Biochemist: The target is a NIPSNAP domain-containing protein from Burkholderiales, or possibly one domain of it. Its sequence is: MLYEMRTYTLKPGQTARWLDLYEAHALPVLLATEGMTLIGYFRTDVGPLNRVIHIWAYPDLAARTRALESLARNPAWTRDFLPQAHPCLESQENLLMSGVRFSPLQ

The binder is an antibody Fv with heavy (HC) and light (LC) chains, each numbered sequentially rather than by an antibody scheme. It starts as: VH: QVQLQQSGPELVRPGVSVKISCKGSGYTFTSGAIHWVKQSHAESLEWIGVIDPSNGETNYNQKFKDKATMTVDISSSTAYLELARLTSEDSAIYYCARSRRIKDPMLYWGQGTLVTVSS VL: DIVMTQTPKFLLVSAGDKVTITCKASQSIRFRLTWYQQKPGQSPKLLIYYAFIRRTGVPDRFTGSGYGTDFTFTISTVQAEDLAVYFCQQNYSFPFTFGGGTKVEIK

Where does it sit?

Structural biologist: Every structure and outcome here is a computational prediction, and none comes from an assay. The Fv sits on a helical, largely nonpolar stretch from target Glu23 to Ala32. LC Phe31, Tyr49, Tyr50, Phe52 and Ile53 cover it, while LC Arg30 forms a salt bridge and LC Tyr67 a hydrogen bond with target Glu23. Each mutant is made from, and compared with, the best design so far, which we call the reference.

Biochemist: What does LC F52Y do in CDR-L2?

Structural biologist: Computed binding goes down, so the reference stays. LC Phe52 rests against target Pro28 and Val29. Tyrosine adds a hydroxyl that may be poorly accommodated beside these nonpolar residues, though the mutant has no reliable pose to confirm that.

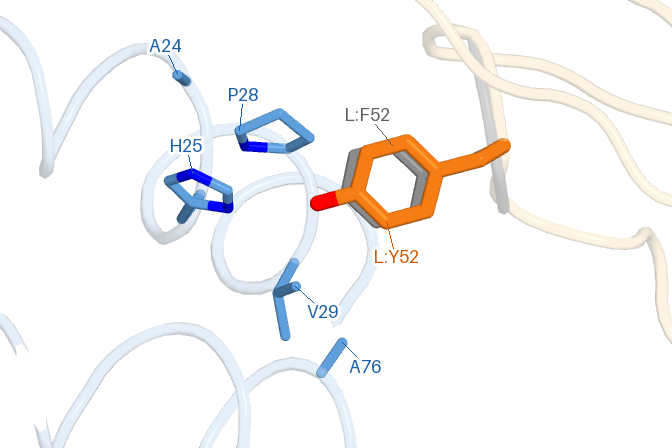
LC F52Y overlaid on the reference pose, with the old side chain gray, the new one orange and target residues, including Pro28 and Val29, blue. Throughout, dashed lines are the polar contacts of just the one model drawn; the description keeps to bonds found in a majority of the models.

Biochemist: And LC F31Y/F52M/I53K?

Structural biologist: Predicted binding is much weaker. In the reference, LC Phe31 lies against target Glu23, Leu27, Pro28 and Leu31, while LC Phe52 and Ile53 together cover target Pro28, Val29 and Ala32. The mutant cannot be placed with confidence. Bringing a hydroxyl and a charge to this surface while removing a ring could be costly, but the effects cannot be separated.

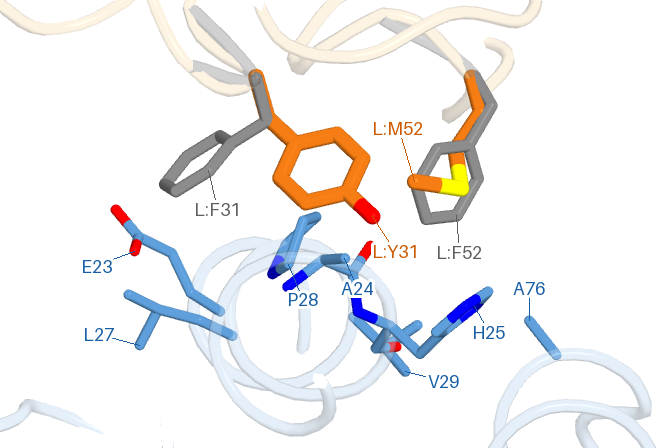
LC F31Y/F52M overlaid on the reference pose, near target Glu23, Leu27, Pro28 and Val29.

Biochemist: How does LC R32K/Y49K fare?

Structural biologist: The pair is predicted to be very harmful. LC Arg32 only grazes target Leu31, and the framework residue LC Tyr49 leans on target Ala32. Where the lysines would lie is uncertain. One keeps a positive charge and the other puts a new one in place of a ring, and either could contribute.

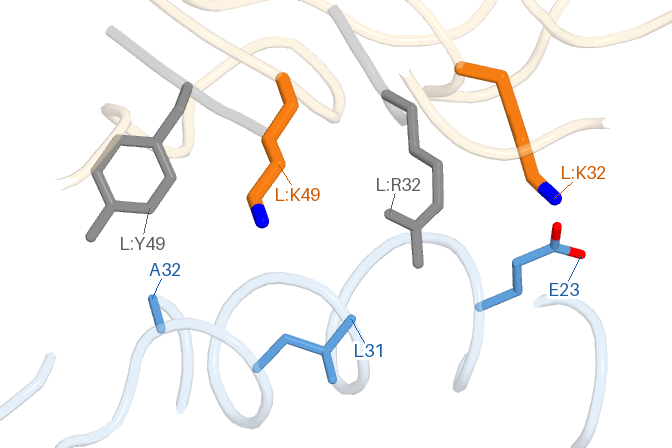
LC R32K/Y49K with target Glu23, Leu31 and Ala32.

Biochemist: What about LC F31L alone, in CDR-L1?

Structural biologist: Computed binding goes down sharply, and no dependable pose emerges. Leucine is still hydrophobic, so that property alone seems insufficient. My inference is that the broad, flat ring of LC Phe31 spans the helix from target Glu23 to Leu31 in a way that a smaller, branched side chain cannot.

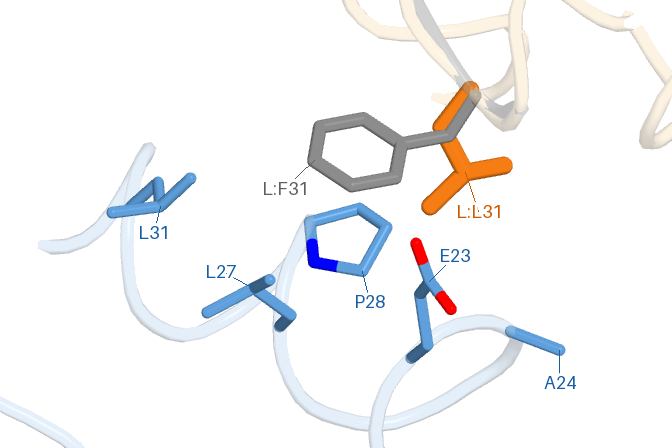
LC F31L overlaid on the reference pose, beside target Glu23, Leu27, Pro28 and Leu31.

Biochemist: What happens with HC R100H, in CDR-H3?

Structural biologist: Predicted binding is weaker. HC Arg100 merely brushes target Thr37, and the histidine's position is unresolved, so the contacts do not explain the loss.

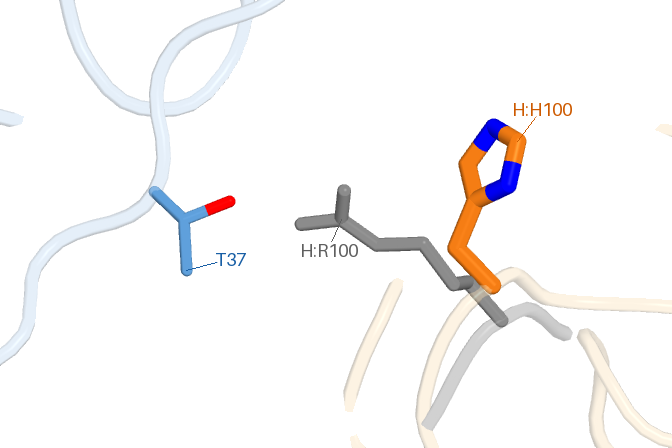
HC R100H with target Thr37.

Biochemist: And the same replacement in CDR-L1, LC R30H?

Structural biologist: It is predicted to be harmful, leaving the starting design as the reference. LC Arg30 lies along target Glu23 and forms a salt bridge with it. The mutant's geometry is uncertain, but histidine is shorter and mostly neutral, so it probably cannot preserve that pairing.

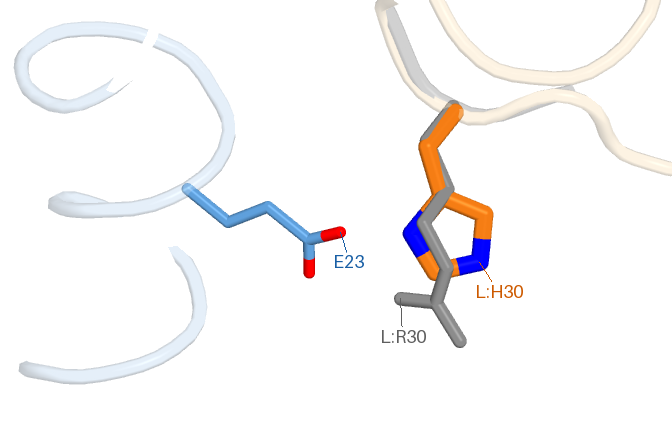
LC R30H with target Glu23.

Biochemist: What comes of LC Y49E/F52W?

Structural biologist: Computed binding goes up, and this mutant becomes the reference. LC Glu49 touches target Ala32, as the tyrosine does. LC Trp52 keeps the contact with target Pro28 and trades Val29 for Ala76. Elsewhere, HC Arg98 gains a salt bridge with target Glu34, and HC Arg100 hydrogen-bonds to the backbone of target Leu31 and settles against Ala32. Some packing is lost: LC Arg30 with target Glu23, LC Ile53 with target Ala32, and LC Tyr67 with target Ala24.

The larger ring's reach and the closer engagement of CDR-H3 may outweigh those losses, but neither replacement can take the credit alone.

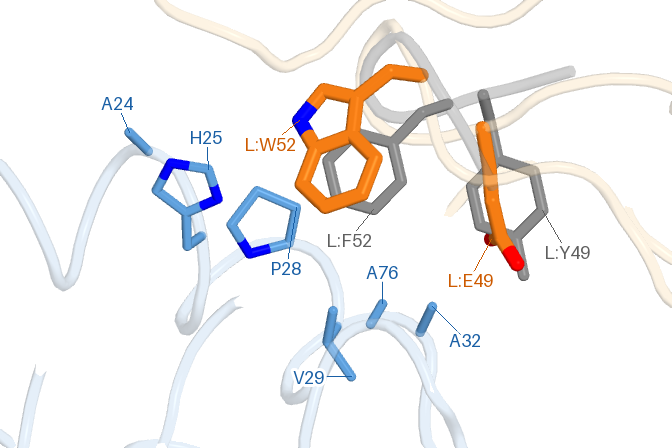
LC Y49E/F52W with target Pro28, Val29, Ala32 and Ala76.

Biochemist: From there, what does HC R101Y with LC I53A do?

Structural biologist: Predicted binding is far weaker. In the reference, HC Arg101 of CDR-H3 hydrogen-bonds to the backbone of target Leu31 and Met36 and lies against Leu31 and Thr37. LC Ile53 now covers target Pro28 and Val29. The mutant lacks a trustworthy pose. Tyrosine cannot copy arginine's array of hydrogen-bond donors, and alanine offers less nonpolar surface, so both may matter.

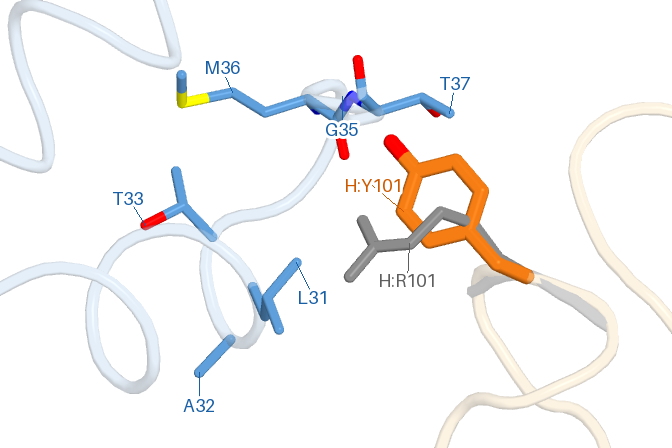
HC R101Y overlaid on the reference pose, near target Leu31, Met36 and Thr37.

Biochemist: How does LC F31L behave in this background?

Structural biologist: Again computed binding goes down steeply. LC Phe31 still meets target Glu23, Leu27, Pro28 and Leu31 in the reference, and the leucine version cannot be placed reliably. The same result in both backgrounds strengthens the case for the ring.

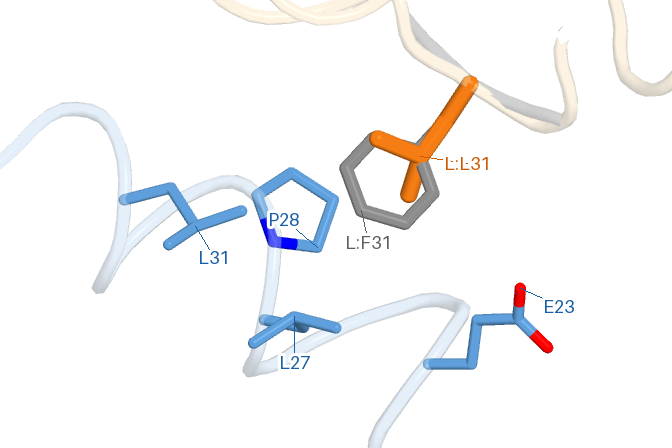
LC F31L overlaid on the reference pose, with target Glu23, Leu27, Pro28 and Leu31.

Biochemist: What about LC F31I/Y50W/I53Q?

Structural biologist: That combination is predicted to be very harmful. LC Tyr50, in CDR-L2, lies over target Pro28, Leu31 and Ala32, sharing the helix with LC Phe31 and Ile53. The new contacts are unclear. Losing one ring, enlarging another and making LC position 53 polar may together spoil the fit around target Pro28.

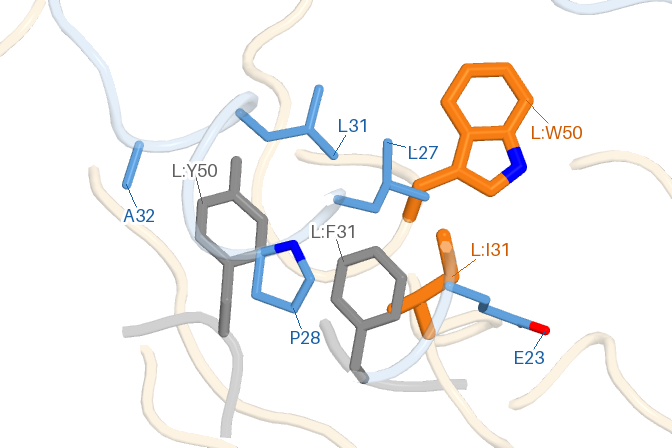
LC F31I/Y50W with target Leu27, Pro28, Leu31 and Ala32.

Biochemist: And HC R101L together with LC Y50L?

Structural biologist: Predicted binding is much weaker, with no settled pose. A leucine side chain cannot supply the hydrogen bonds that HC Arg101 makes to the target backbone, and it lacks the flat face that LC Tyr50 presents to the helix. Either loss, or both, could be responsible.

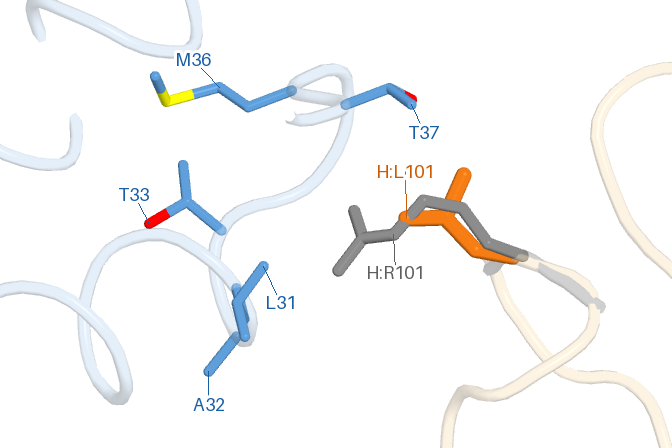
HC R101L overlaid on the reference pose, beside target Leu31, Met36 and Thr37.

Biochemist: What does LC F31S/Y50W give?

Structural biologist: Computed binding goes a long way down. Both original rings touch target Pro28 and Leu31, and the mutant's arrangement is uncertain. Small, polar serine would probably leave that surface poorly covered. LC Y50W again accompanies the loss of LC Phe31, so its own effect is unknown.

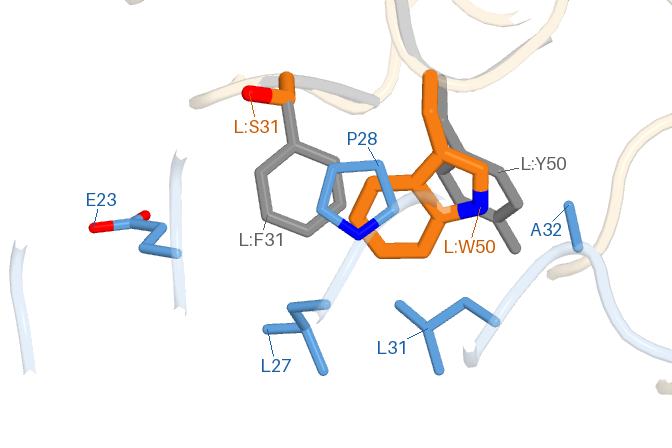
LC F31S/Y50W overlaid on the reference pose, near target Leu27, Pro28, Leu31 and Ala32.

Biochemist: How about HC R101L with LC R32L?

Structural biologist: Predicted binding is far weaker, so the reference still carries only LC Y49E/F52W. There is no reliable structure for the mutant. HC Arg101 hydrogen-bonds to the target backbone whereas LC Arg32 hardly reaches target Leu31, which makes the HC replacement the likelier cause without isolating it.

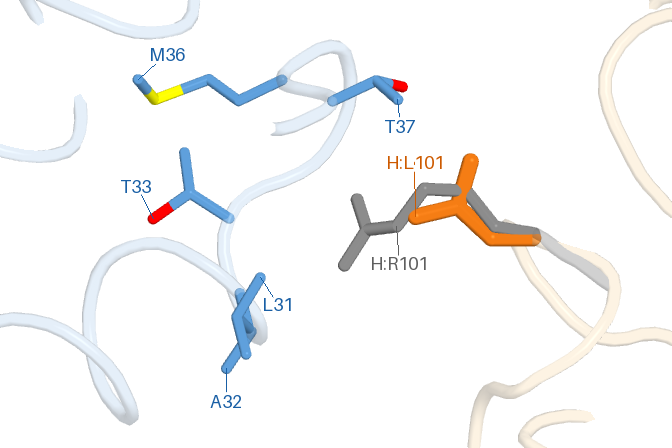
HC R101L overlaid on the reference pose, with target Leu31, Ala32, Met36 and Thr37.

Biochemist: And LC R32F alone?

Structural biologist: This replacement is predicted to be helpful, and it joins the reference. Where arginine only skims target Leu31, LC Phe32 packs against it, plausibly because a nonpolar ring suits leucine better than a charged group does. HC Arg100 also gains a hydrogen bond to the backbone of target Ala32, and LC Ile53 regains contact with that residue.

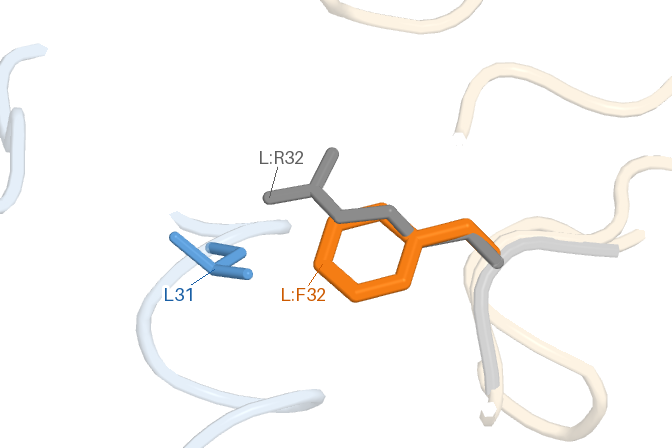
LC R32F with target Leu31.

Biochemist: What does HC S31N do in CDR-H1?

Structural biologist: Computed binding is essentially unchanged, and the reference keeps its serine. HC Ser31 has no lasting contact with the target, and asparagine only just reaches target Pro59, apparently too lightly to matter.

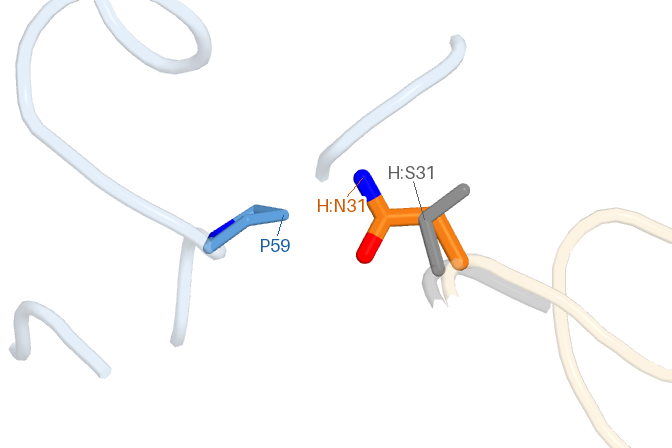
HC S31N with target Pro59.

Biochemist: And HC S31Q/E57N with LC L33I?

Structural biologist: Predicted binding is stronger, and all three replacements are kept. HC Gln31 rests against target Pro59, perhaps because it is longer than serine or asparagine. HC position 57, in CDR-H2, and LC position 33, in CDR-L1, make no consistent target contact before or after. They could still act indirectly, so the gain cannot be assigned to glutamine alone.

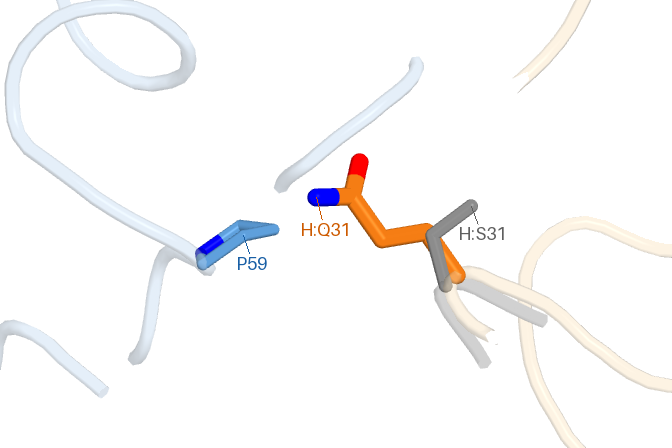
HC S31Q with target Pro59.

Biochemist: Which design is best overall?

Structural biologist: That one, carrying HC S31Q/E57N and LC R32F/L33I/Y49E/F52W. Its predicted binding is much stronger than the starting design's, and its interface is modelled with confidence. Its sequence is: VH: QVQLQQSGPELVRPGVSVKISCKGSGYTFTQGAIHWVKQSHAESLEWIGVIDPSNGNTNYNQKFKDKATMTVDISSSTAYLELARLTSEDSAIYYCARSRRIKDPMLYWGQGTLVTVSS VL: DIVMTQTPKFLLVSAGDKVTITCKASQSIRFFITWYQQKPGQSPKLLIEYAWIRRTGVPDRFTGSGYGTDFTFTISTVQAEDLAVYFCQQNYSFPFTFGGGTKVEIK

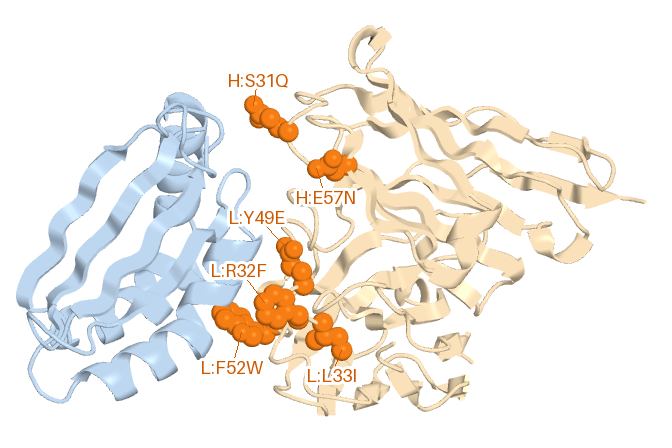
The whole final complex, with the target pale blue, the binder pale orange and side chains that differ from the start as orange spheres.

Biochemist: So what does this target want from a binder?

Structural biologist: The predictions favor aromatic and nonpolar cover for target Leu27, Pro28, Val29, Leu31 and Ala32. The clearest evidence is for phenylalanine at LC positions 31 and 32. LC Tyr50, Trp52 and Ile53 complete the patch, though the tryptophan is supported only in combination with LC Glu49.

Around that patch they favor arginines. LC Arg30 pairs with target Glu23, alongside the hydrogen bond from LC Tyr67, and HC Arg98 pairs with target Glu34. HC Arg100 and Arg101 between them hydrogen-bond to the target backbone at Leu31, Ala32 and Met36. Glutamine at HC position 31 may add useful reach to target Pro59.

They disfavor leucine at LC position 31, tyrosine at LC position 52, and histidine in place of LC Arg30 or HC Arg100. Replacing HC Arg101, LC Tyr50 or LC Ile53 also looks risky, although that warning rests only on mutants with several replacements.